The target was a DUF2325 domain-containing protein from Paenibacillaceae.

Target sequence: MKLGAQDGKIKKTMTSYQLGHTGGERMKTIAVIGGSQKQTLERLARKQGCSIIFHSGKTGKKREKEFLPILRKADCVVIMAGALNHPSMWTVREVAEKLGKPIVYHQGFGATGALQKGAALIN

Starting nanobody, numbered sequentially along the chain: QVQLQESGGGLVQAGGSLRLSCAVSGINVSDYTNYWYRQAPGKQRELVAIIGSNGRMHYADSAKGRFTISRDNTKNTVYLQMDNLKPEDTAVYYCNAESFPGEYWGQGTQVTVSS

All structures and binding effects described here came from computation, not measurement.

The H58A variant's predicted binding fell far short of the starting design's. In CDR2, H58 had rested against the target's P102, A120 and L121 and hydrogen-bonded to the L121 backbone. Alanine offered neither the ring nor the polar group, which probably explained why the variant could not be placed reliably on the target.

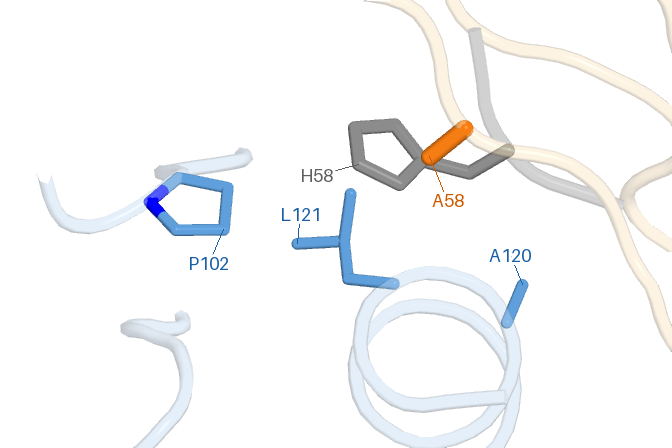
H58A beside target P102, A120 and L121, with the old side chain in gray, the new in orange and target residues in blue. Here and below, any dashes link polar atoms that lie close in one sampled model; the text counts only contacts that most of the models share.

The S53E variant, modelled in complex with the target, was seemingly a stronger binder than the start. Neither serine nor glutamate held a steady target contact from this CDR2 position, so the contacts left the gain unexplained. The variant became the working design.

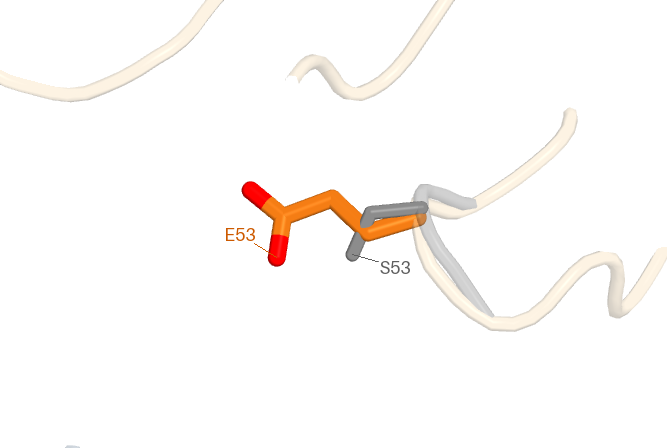
S53E, with the old binder laid onto the new pose and no target residue near enough to draw.

Introducing S99R into CDR3 raised the predicted affinity. Arginine, like serine, only grazed the target's Q107, but its neighbours engaged that residue more fully: E98 and the G102 backbone gained hydrogen bonds to it, and F100 packed against it. The benefit may therefore have come through the arrangement of the loop. The swap was carried forward.

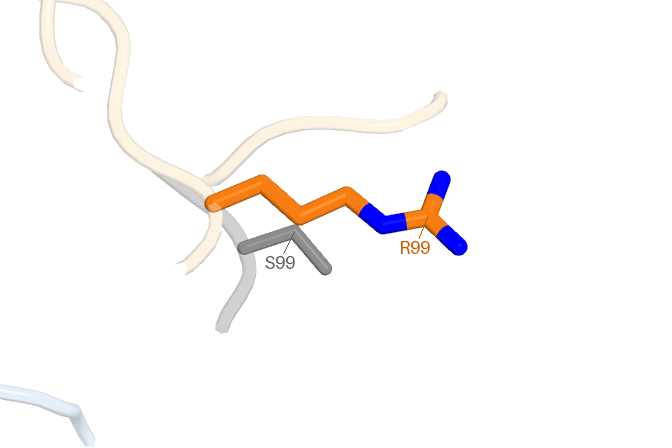
S99R, with no target residue near enough to draw.

The computed effect of I50V on binding was strongly negative. In CDR2, I50 had only brushed the target's K117, A120 and L121, yet shortening it by one carbon left no dependable binding mode. Even light contact here appeared to require a particular shape.

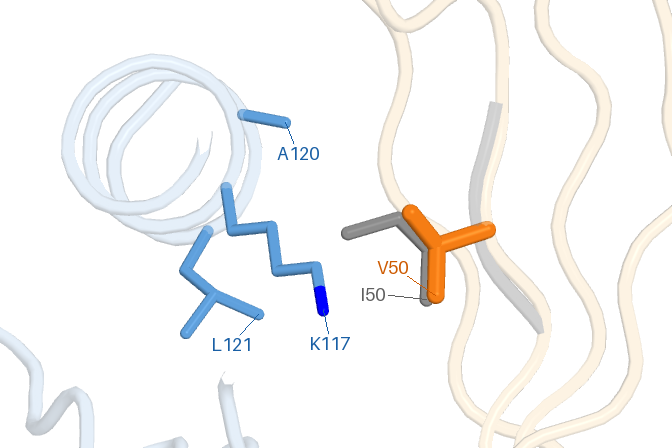
I50V laid onto the earlier design's pose, with target K117, A120 and L121.

Following I50T, the binder was expected to hold the target far less tightly than the working design. Threonine kept isoleucine's branching but was shorter and brought a hydroxyl to a site facing the target's nonpolar A120 and L121. No reliable complex emerged, and the valine result suggested that lost bulk alone could account for this.

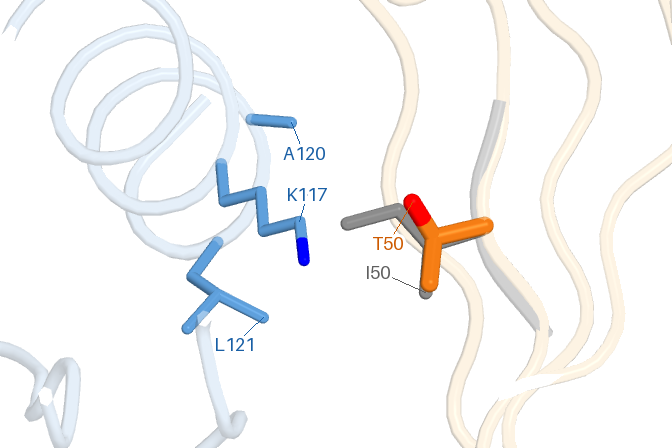
I50T laid onto the earlier design's pose, with target K117, A120 and L121.

The affinity predicted for Y35I trailed that of the working design by a wide margin. In CDR1, Y35 had lain against the target's K117, which isoleucine scarcely reached. The binder shifted, and the hydrogen bonds that E98 and G102 had gained to target Q107 disappeared, suggesting that the tyrosine helped to position CDR3 as well.

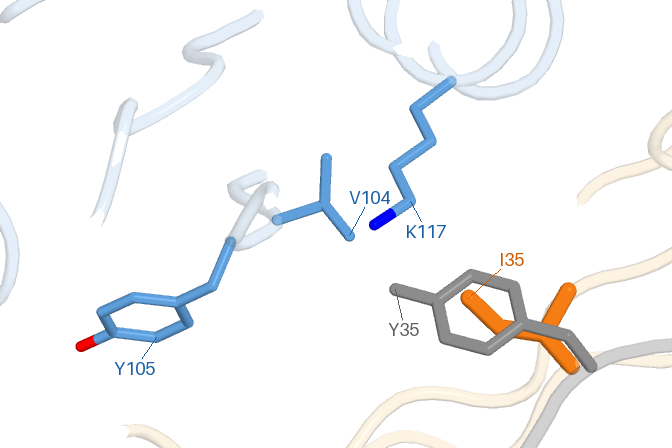
Y35I with target V104, Y105 and K117.

In modelled binding, the I50F variant greatly underperformed the working design. Isoleucine's light contacts with target K117, A120 and L121 gave way to an uncertain placement. Phenylalanine was hydrophobic too but larger, so the position seemed to depend on fit, tolerating added bulk no better than its removal.

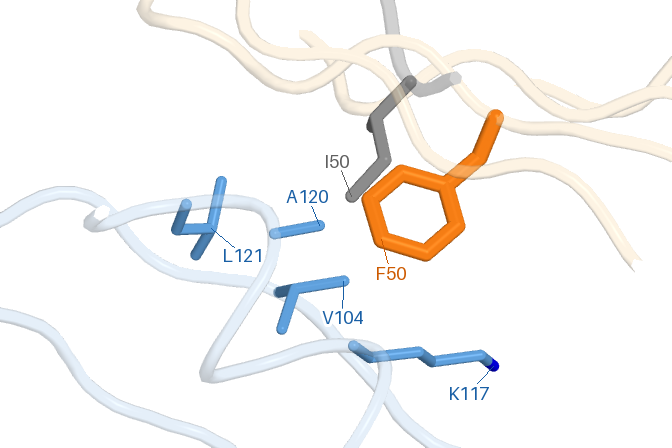
I50F with target V104, K117, A120 and L121.

The G102F variant, modelled with the target, seemed about as good a binder as the working design. Glycine's backbone hydrogen bond from CDR3 to target Q107 was replaced by a glancing contact, implying that this bond was dispensable. The working design retained glycine.

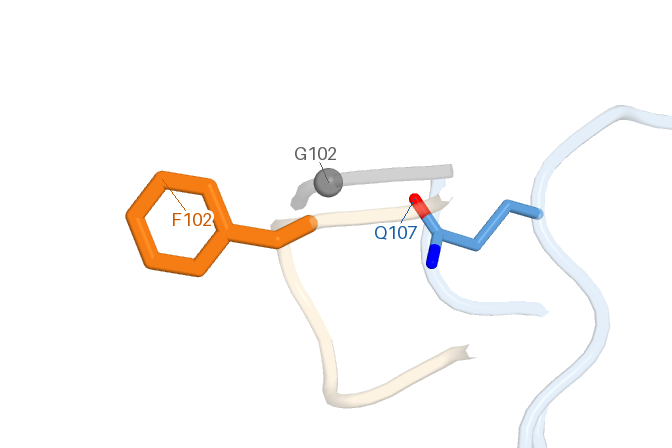
G102F with target Q107.

Introducing Y35F sharply lowered the predicted affinity. Phenylalanine still packed against target K117 and added contact with V104, so lost packing did not explain the drop. Since the swap removed only a hydroxyl, that group appeared important, although it had shown no steady hydrogen bond to the target in the working design.

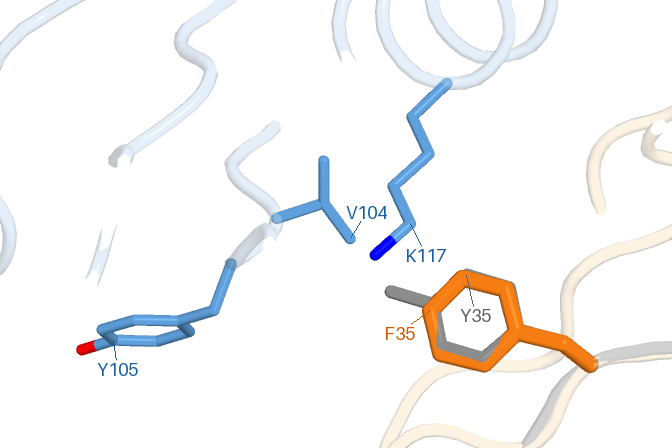
Y35F, with the old binder laid onto the new pose, beside target V104, Y105 and K117.

The effect of Y35Q on predicted binding was heavily negative. Where tyrosine had packed against target K117, glutamine yielded no trustworthy pose. A flexible side chain capable of hydrogen bonding apparently could not stand in for the phenolic ring.

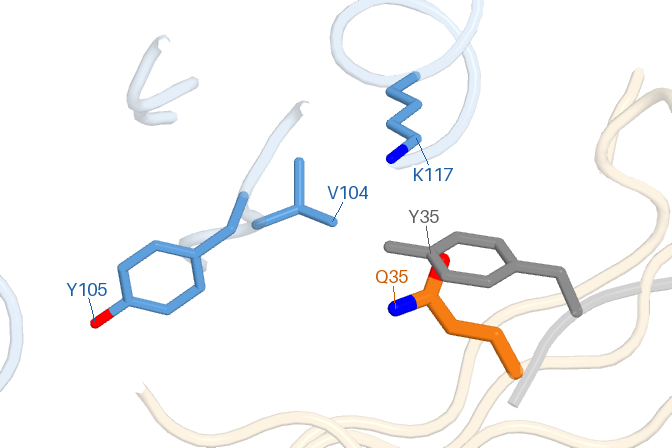
Y35Q with target V104, Y105 and K117.

After Y35D, the nanobody was predicted to bind much less tightly. Aspartate could in principle have paired with the target's positively charged K117, but the model found no convincing complex. A short acidic group was presumably a poor substitute for a broad ring lying against the lysine.

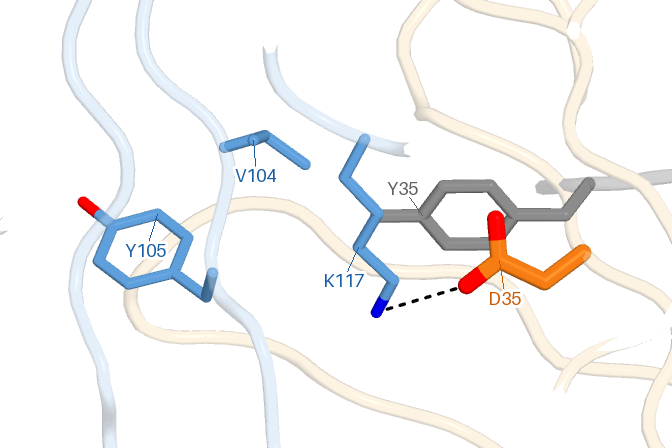
Y35D with target V104, Y105 and K117.

The computed affinity of Y59N lagged far behind that of the working design. In CDR2, Y59 had hydrogen-bonded through its backbone to target N123, whereas asparagine made no lasting contact. The binder moved, separating its Y35 from target K117 and its framework L47 from target Q116. Its T33 and Y35 found new hydrogen bonds to the target backbone at I103 and Y105, respectively, but its R99 came near the like-charged target R93. The tyrosine side chain may have supported the backbone geometry behind the original pose.

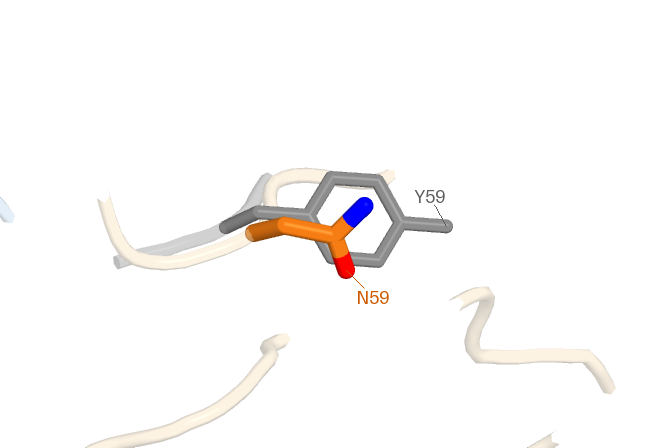
Y59N, with the old binder laid onto the new pose and no target residue near enough to draw.

The G102Q variant underperformed the working design in predicted binding. The backbone hydrogen bond to target Q107 dwindled to a faint contact, although binder K64 gained a hydrogen bond to target N123. Phenylalanine had lost the same Q107 bond without evident cost, so that loss alone did not explain the decline.

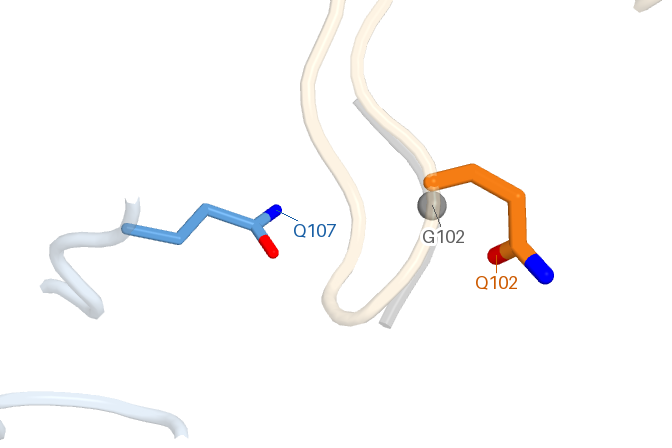
G102Q with target Q107.

Modelled with the target, the Y59W variant appeared a far weaker binder. The backbone bond to target N123 gave way to an unresolved pose, even though tryptophan was also aromatic. Together with the asparagine result, this suggested a need for tyrosine's particular size and shape.

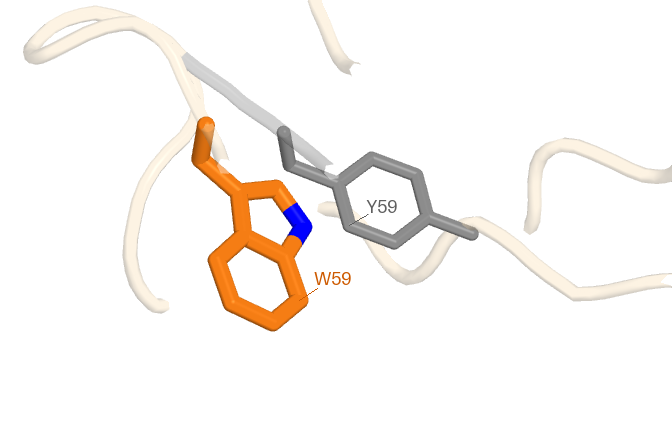
Y59W, with no target residue near enough to draw.

Introducing P101T into CDR3 increased the predicted affinity. Threonine, like proline, only skimmed target Q107, but the contacts around it changed. Binder E98 gained a hydrogen bond to the Q107 backbone and the R99 backbone bonded to Q107, while F100's packing and G102's hydrogen bond with that residue were lost. Binder Y35 also gained a hydrogen bond to the backbone of target Y105. Removing proline's constraint may have let the loop settle differently. The swap joined the working design.

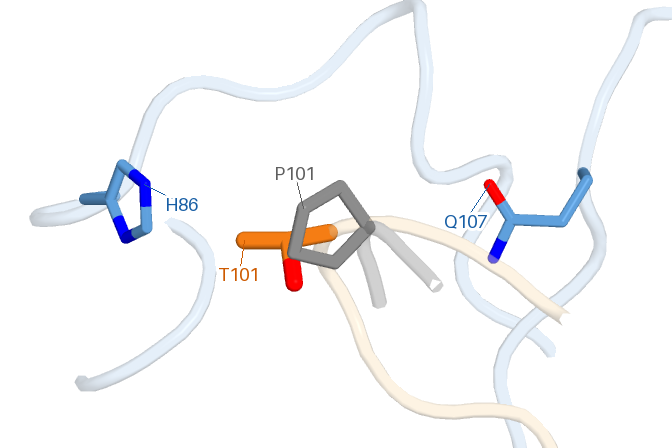
P101T with target H86 and Q107.

The modelled effect of R56Y on binding was severely negative. In CDR2, R56 had made only marginal contact with target G100, yet with tyrosine the binder had no well-defined placement. So slight a contact did not account for the loss, though the bulky ring may have been hard to accommodate.

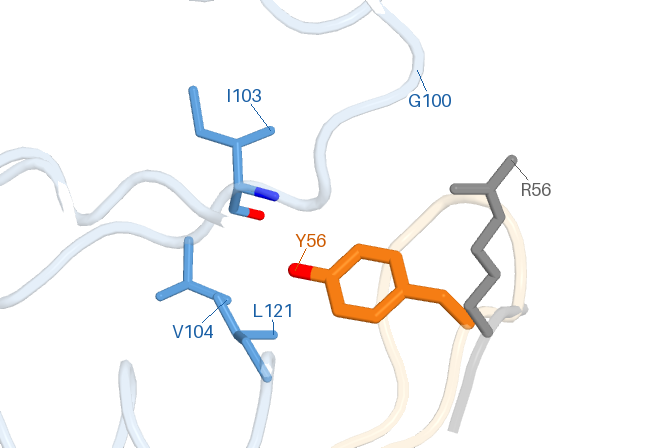
R56Y laid onto the earlier design's pose, with target G100, I103, V104 and L121.

Following R56H, the nanobody was expected to bind about as tightly as the working design. Histidine gave up the marginal contact with target G100 and formed no steady replacement, suggesting that neither this contact nor arginine's full charge was essential. The swap was not adopted.

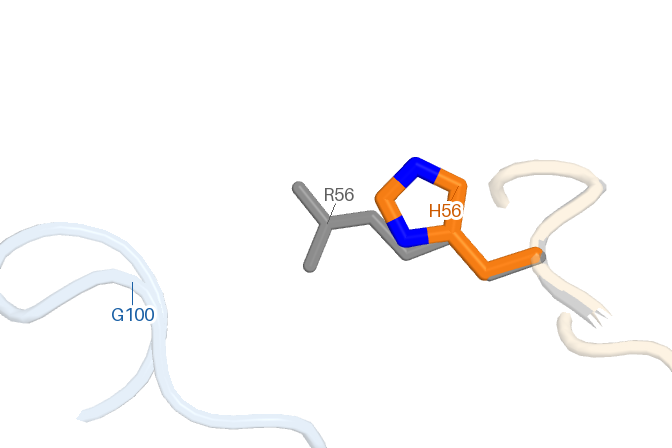
R56H with target G100.

The best design overall combined S53E, S99R and P101T. It had a confidently modelled interface and was predicted to bind far better than the start.

Final sequence: QVQLQESGGGLVQAGGSLRLSCAVSGINVSDYTNYWYRQAPGKQRELVAIIGENGRMHYADSAKGRFTISRDNTKNTVYLQMDNLKPEDTAVYYCNAERFTGEYWGQGTQVTVSS

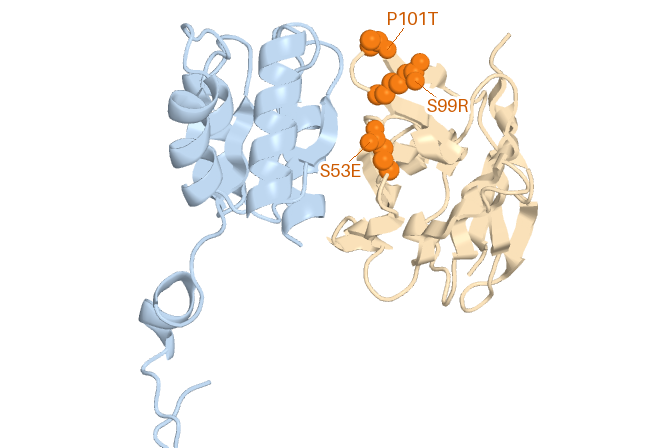
The final complex, with the target in pale blue, the binder in pale orange and the side chains changed by S53E, S99R and P101T as orange spheres.

Taken together, the predictions favored tyrosine at binder position 35, with a ring to lie against target K117 and a hydroxyl to reach the Y105 backbone. In CDR2 they favored isoleucine at 50, fitted against target A120; histidine at 58, covering target A120 and L121 and bonding to the L121 backbone; and tyrosine at 59, whose backbone bonded to target N123. Glutamate was preferred to serine at 53 and formed a salt bridge with target R93 in the final complex, although that pairing had not been evident when the swap was made.

Other binder residues carried the modelled interface but were never varied. In the framework, L47 met target Q116 and K117, while the polar D61 and K64 held target N123. In CDR3, the acidic E98 paired with target K117 and hydrogen-bonded to Q107, against which binder E103 also packed. The aromatic F100 occupied a largely hydrophobic patch formed by target I79, A81, L84, H86, M89 and Y105.

On either side of F100, the predictions favored arginine at 99 and threonine at 101, apparently for their influence on nearby contacts. They tolerated histidine at 56 and phenylalanine at 102, but disfavored tyrosine at 56, glutamine at 102 and every replacement tried at 35, 50, 58 and 59, however conservative. The predicted gains came from preserving those closely fitted residues while changing loop positions that had made little direct contact with the target.